# Fitting a nanobody to the helical face of SulA

The binder covered a mostly helical surface of the cell division inhibitor SulA from Simiduia, where tryptophans lay among acidic side chains. It was a nanobody, numbered here sequentially along its chain rather than by an antibody scheme. All structures and binding outcomes below were predicted computationally, not measured.

Target sequence: MNIAAHTHNQPLARKAPAVERCRSTRLTELVVPNAEQHTLLLPMLQYLSNQHKDRWVTIISDKAVSQRWLKEQGVNVNTIRVIQAQHVNDALWMTWEAVANGTSHTVIAELGVQTQTVIRELEQAADEGDCRVVLVRSR

Starting nanobody: QVQLVESGGGLVQAGGSLRLSCAASGFTSDIRIAAWYRQAPGKEREWVAAIRWSSGTTKYADSVKGRFTISRDNAKNTVYLQMNSLKPEDTAVYYCYVLMDRSYWGQGTQVTVSA

Co-folded model of the target and the binder:
Amino acid sequence: MNIAAHTHNQPLARKAPAVERCRSTRLTELVVPNAEQHTLLLPMLQYLSNQHKDRWVTIISDKAVSQRWLKEQGVNVNTIRVIQAQHVNDALWMTWEAVANGTSHTVIAELGVQTQTVIRELEQAADEGDCRVVLVRSR
Amino acid sequence: QVQLVESGGGLVQAGGSLRLSCAASGFTSDIRIAAWYRQAPGKEREWVAAIRWSSGTTKYADSVKGRFTISRDNAKNTVYLQMNSLKPEDTAVYYCYVLMDRSYWGQGTQVTVSA
Repeated sequence: MNIAAHTHNQPLARKAPAVERCRSTRLTELVVPNAEQHTLLLPMLQYLSNQHKDRWVTIISDKAVSQRWLKEQGVNVNTIRVIQAQHVNDALWMTWEAVANGTSHTVIAELGVQTQTVIRELEQAADEGDCRVVLVRSR
Repeated sequence: QVQLVESGGGLVQAGGSLRLSCAASGFTSDIRIAAWYRQAPGKEREWVAAIRWSSGTTKYADSVKGRFTISRDNAKNTVYLQMNSLKPEDTAVYYCYVLMDRSYWGQGTQVTVSA
């Protein structure tokens, strides 16, 4: 019995790369003008807050986020949690924990510019937690 | 009042080992992340190792992989850093970092590795 029909060629340049990052589609980076961040994100929050109501949409930011204002804008605040970080270093670890622990279906985080190594670590954590990550930064 | 008590630093010859400890007390929130950072003279503070408290999942900086091990003891609320195969470039002040509802830092413990 021969199963060779299930073997397929890899692209000619395929090697074991030194740095792996399979873009898992779990992490998206959004670059949004400062003055428009909340306004541009609002339709996304309206949509996400009504998906998978058994897990959180978690927002991690160094800025205050008014849940009252979100409610007034039609966001389902019962599925949203906001974690305000005091320092950017804390926001990074909060994001790592939140994306990995399985309690959120989506994490939206403001981390500023991050290295590719950090991005890859967050993508791996998101795979573990079955979570989507949206990194928001300005220009 | 949250307190982090670090211990285990000191002077050791290259190739030797040290075990750092950081005991957390006086808190009312759960520990989420514990980590170790270090700062050598004239350099920026850098991350060394981290552990997710609930799962025990660990991460390491490339410079210490295979030589250092972070662990924790839930019953004692203590995080450890086992440092093996120490090199002179590991000389630094080592800081405990603990994330709960907010972050807390230890005051640091000196590790000196002589040639």

Each mutant was compared with the template, meaning the best design up to that point.

## 1. Y to F at position 97

The binder's Y97, in CDR3, hydrogen-bonded to SulA's D90 and rested against its W93. The mutant's predicted affinity was far lower than the template's. No reliable pose emerged. Phenylalanine keeps the ring but lacks the hydroxyl, so the bond to D90 probably mattered.

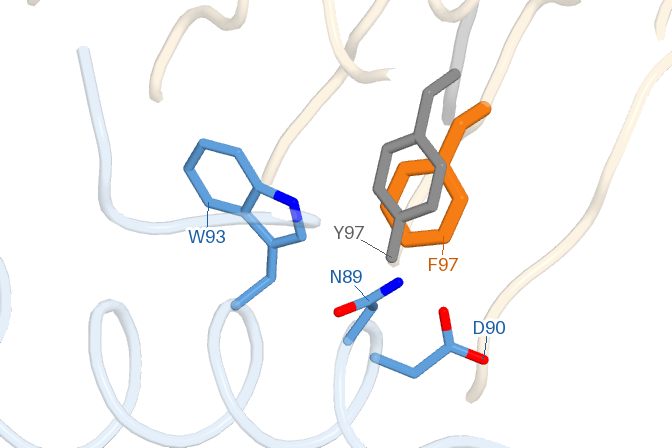
Y to F at position 97 near N89, D90 and W93, with the old side chain gray, the new one orange and target residues blue. These views use one predicted model apiece and draw its polar contacts as dashes; a bond that most other predictions lack is treated as absent in the text.

## 2. S to A at position 103

S103, also in CDR3, hydrogen-bonded to the same target aspartate, D90. With alanine included, the binder was expected to outbind the template, and this mutant replaced it. A103 only grazed D90, the pose shifted, and the binder's K59 stopped packing against SulA's E121. The serine's bond was evidently dispensable, though the contacts did not explain the gain.

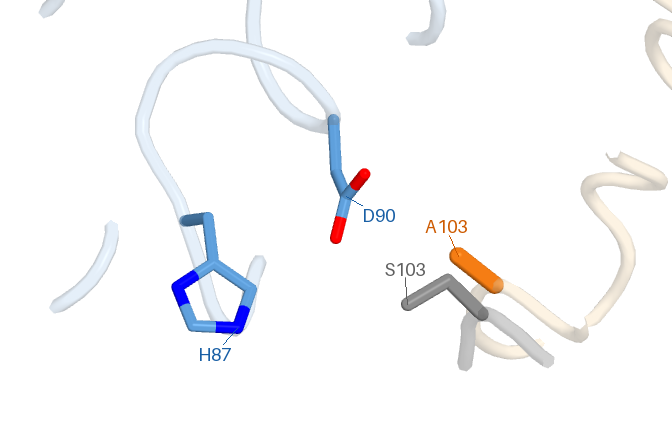
S to A at position 103, with target H87 and D90.

## 3. K to H at position 59

In CDR2, K59 lay against SulA's W96 and formed a salt bridge with its E121. Grafting in histidine greatly loosened the modelled grip, so lysine stayed. H59 touched both residues and hydrogen-bonded to E121, but the pose moved and the binder's I33 left SulA's E97. A rigid ring may have fitted poorly where a flexible chain had been.

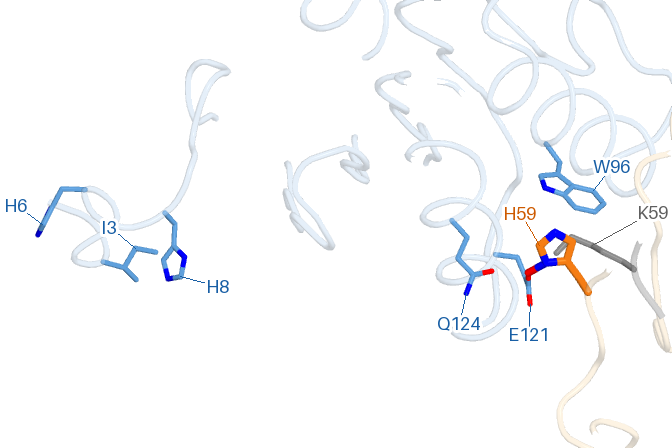
K to H at position 59, with target residues including W96, E121 and Q124.

## 4. I to L at position 33

I33, in CDR1, packed against the target's W93, W96 and E97. When leucine was tried, predicted binding dropped, and isoleucine was retained. L33 reached both tryptophans but missed E97. These side chains are isomers, so moving the branch point may have worsened the fit.

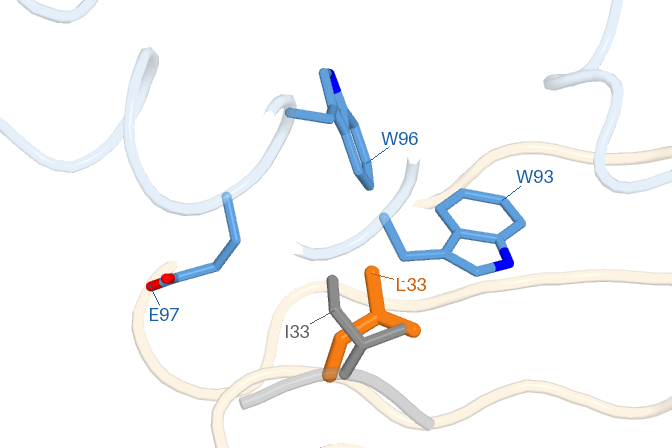
I to L at position 33, with target W93, W96 and E97.

## 5. R to Y at position 52

The CDR2 residue R52 lay along SulA's W96, E97 and A100 and formed a salt bridge with its E128. The computed call for tyrosine was that binding went sharply down, and the template stood. Y52 touched only W96 and E97. The pose shifted, rearranging other contacts and bringing the binder's K65 near the like-charged target R120. A neutral ring probably suited this acidic neighbourhood less than a flexible, positive chain.

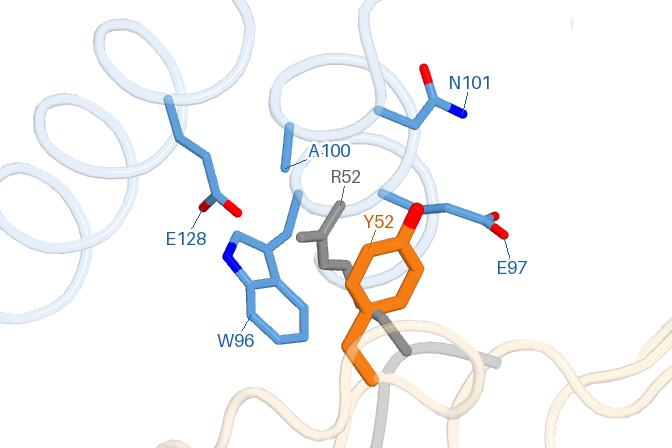
R to Y at position 52, with target W96, E97, A100, N101 and E128.

## 6. K to S at position 59

K59 still had its contact with target W96 and its salt bridge to E121. The serine mutant's predicted affinity was higher, and it became the template. S59 touched both residues and hydrogen-bonded to E121. In a shifted pose, the binder's Y37 packed against N89, its A50 met W96, and its D62 hydrogen-bonded to T117, while its I33 and R52 left E97. A small polar residue may have let the surfaces settle together, compensating for the lost charge.

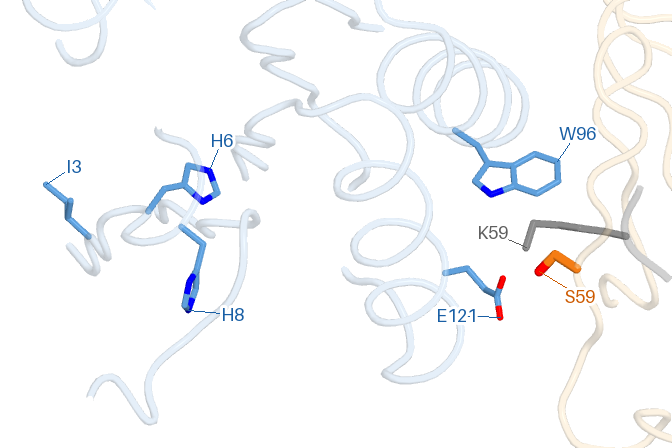
K to S at position 59, with target residues including W96 and E121.

## 7. I to M at position 33

I33 now touched only SulA's W93 and W96. With methionine in place, the binder was predicted to track the template closely, and the substitution was not kept. M33 preserved both tryptophan contacts. The binder's R52 regained E97, while Y37 and S59 lost some packing. Flexible methionine perhaps adapted to the rings more readily than leucine had.

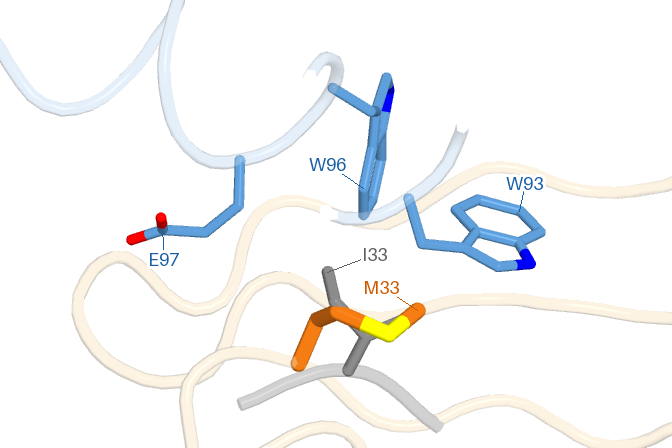
I to M at position 33, with target W93, W96 and E97.

## 8. R to V at position 52

R52 rested on the target's W96 and A100 and paired with its E128. Introducing valine severely weakened the predicted grip, so arginine remained. The mutant could not be placed with confidence. Short, uncharged valine presumably offered neither the reach nor the charge this site preferred.

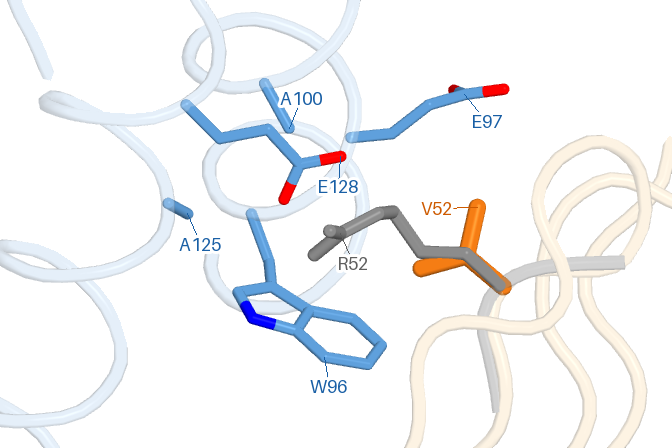
R to V at position 52, laid onto the earlier design's pose, with target W96, E97, A100, A125 and E128.

## 9. S to Y at position 59

S59 sat against SulA's W96 and E121, hydrogen-bonding to the glutamate. Tyrosine was tried, and modelled binding fell steeply, leaving the template unchanged. There was no dependable pose to inspect. Both residues carry a hydroxyl, which suggested that the bulky ring was the problem.

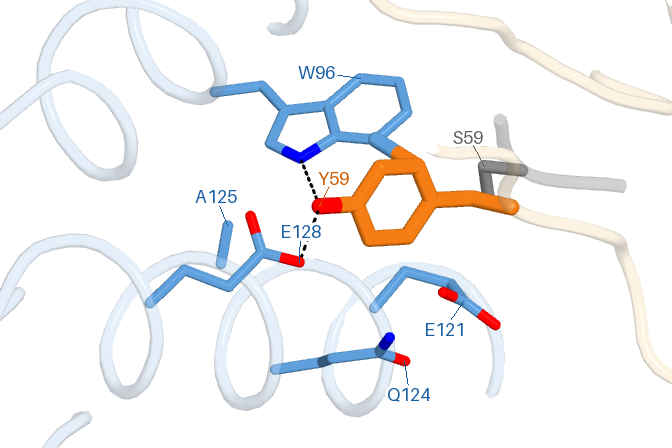
S to Y at position 59, with target W96, E121, Q124, A125 and E128.

## 10. L to E at position 99

L99, in CDR3, packed against the target's W93 and M94. The prediction for glutamate was that binding went far down, and leucine stayed. No convincing binding arrangement was found. Burying a carboxylate against nonpolar side chains is costly, and the surrounding acidic surface may have added repulsion.

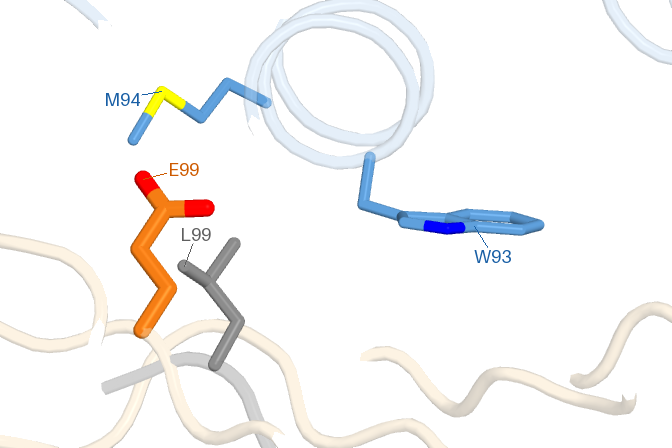
L to E at position 99, with target W93 and M94.

## 11. S to W at position 59

The template's S59 touched target W96 and hydrogen-bonded to E121. The tryptophan mutant's computed affinity was much lower, and it was set aside. The binder adopted a different pose, in which W59 met W96 but lost E121. The large indole probably could not fit the original arrangement.

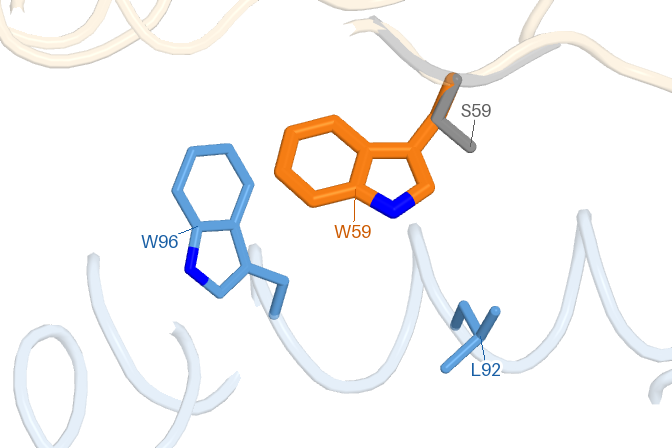
S to W at position 59, with the old binder laid onto the new pose and target L92 and W96 drawn.

## 12. A to V at position 35

A35, in CDR1, made no consistent contact with SulA. With valine there, the binder was predicted to outperform the template, and the substitution was carried forward. V35 reached the target's W93. The binder's W47 also gained contact with V118, while its Y37 stopped packing against N89. The extra methyl groups likely filled space beside the tryptophan.

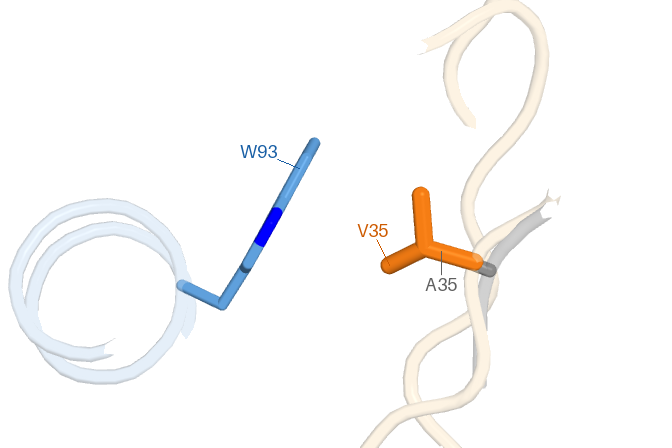
A to V at position 35, with target W93.

## 13. R to K at position 52

R52 still touched SulA's W96 and A100 and bridged to its E128. Swapping in lysine left the modelled grip about the same, and arginine was kept. K52 packed against W96 and hydrogen-bonded to its backbone, while the binder's R32 lost packing with E97. The E128 salt bridge was gone, suggesting that a long, positive side chain mattered more than that particular pairing.

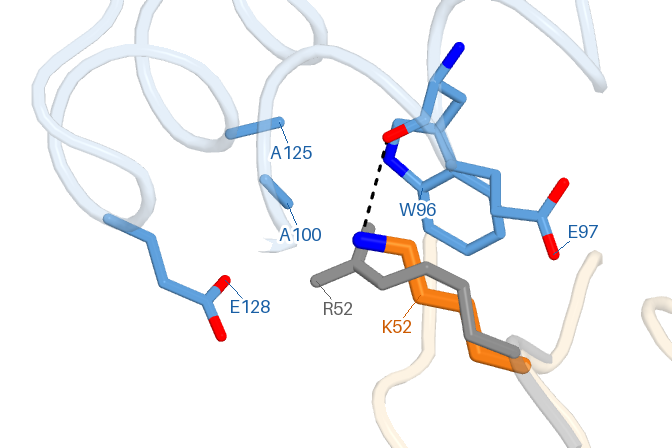
R to K at position 52, with target W96, E97, A100, A125 and E128.

## 14. Y to T at position 97

The binder's Y97 bonded to target D90 and leaned on W93. When threonine was tried, predicted binding dropped heavily, so tyrosine remained. T97 had no lasting target contact, and the binder's W47 lost V118, although its I33 and R52 engaged SulA's E97 and its L99 met W93. Together with the phenylalanine mutant, this suggested that the site needed a hydroxyl held out at a ring's length.

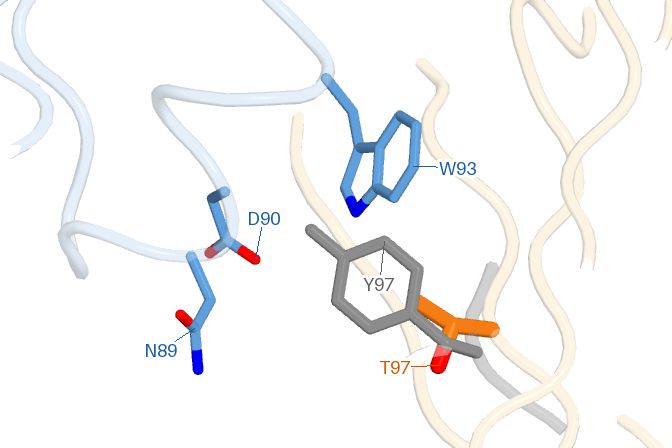
Y to T at position 97, with target N89, D90 and W93.

## 15. S to Y at position 59, alongside V35

S59 retained its packing on SulA's W96 and E121 and its hydrogen bond to the latter. On this newer template, the computed call for tyrosine was that binding went sharply down, and serine stayed. Y59 touched W93, W96 and E121 but lacked the hydrogen bond. The binder's I33, R52 and L99 gained contacts, whereas its R32 lost a salt bridge to E97 and its W47 left V118. Once more, a ring here seemed to disturb the wider fit.

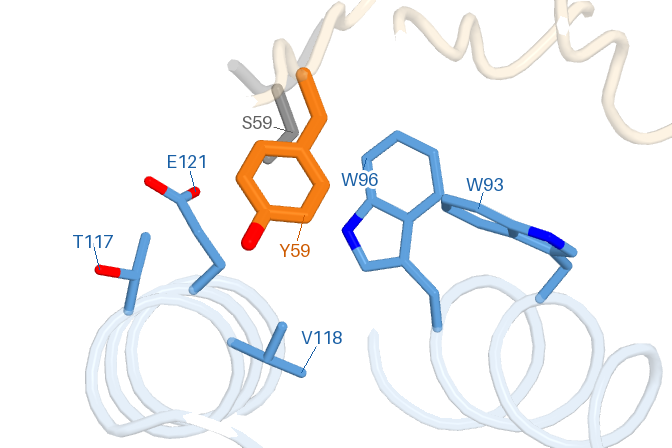
S to Y at position 59, with target W93, W96, T117, V118 and E121.

## What SulA wants from a binder

The best design combined S to A at position 103, K to S at position 59 and A to V at position 35. It was predicted to bind far better than the starting nanobody, with a confidently modelled interface.

Final nanobody: QVQLVESGGGLVQAGGSLRLSCAASGFTSDIRIAVWYRQAPGKEREWVAAIRWSSGTTSYADSVKGRFTISRDNAKNTVYLQMNSLKPEDTAVYYCYVLMDRAYWGQGTQVTVSA

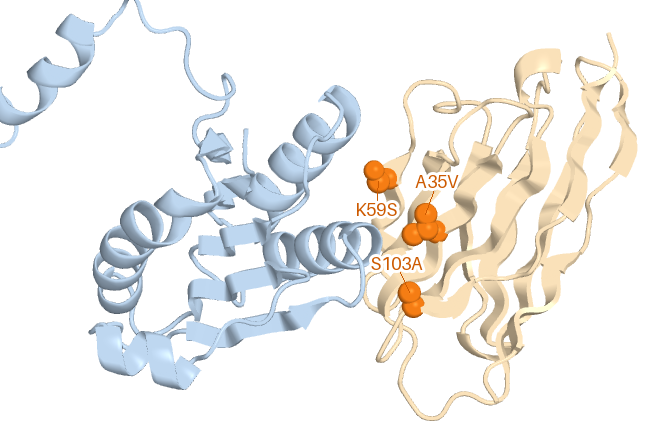
The final complex, with the target pale blue, the binder pale orange and side chains that differ from the start as orange spheres.

The predictions favored nonpolar cover for SulA's W93 and W96, supplied by the binder's I33, V35, W47 and A50, with L99 against the target's M94. Around that core, they favored tyrosine at binder position 97 to reach D90, a long positive residue at 52, small polar serine at 59 facing E121, and alanine over serine at 103. The binder's R32 and D62 formed salt bridges with target E97 and R120, and its Y37 hydrogen-bonded to W93, though these positions were never varied.

The predictions argued against rings at binder position 59, neutral replacements at 52, glutamate at 99, leucine at 33, and giving up either the hydroxyl or the reach of Y97.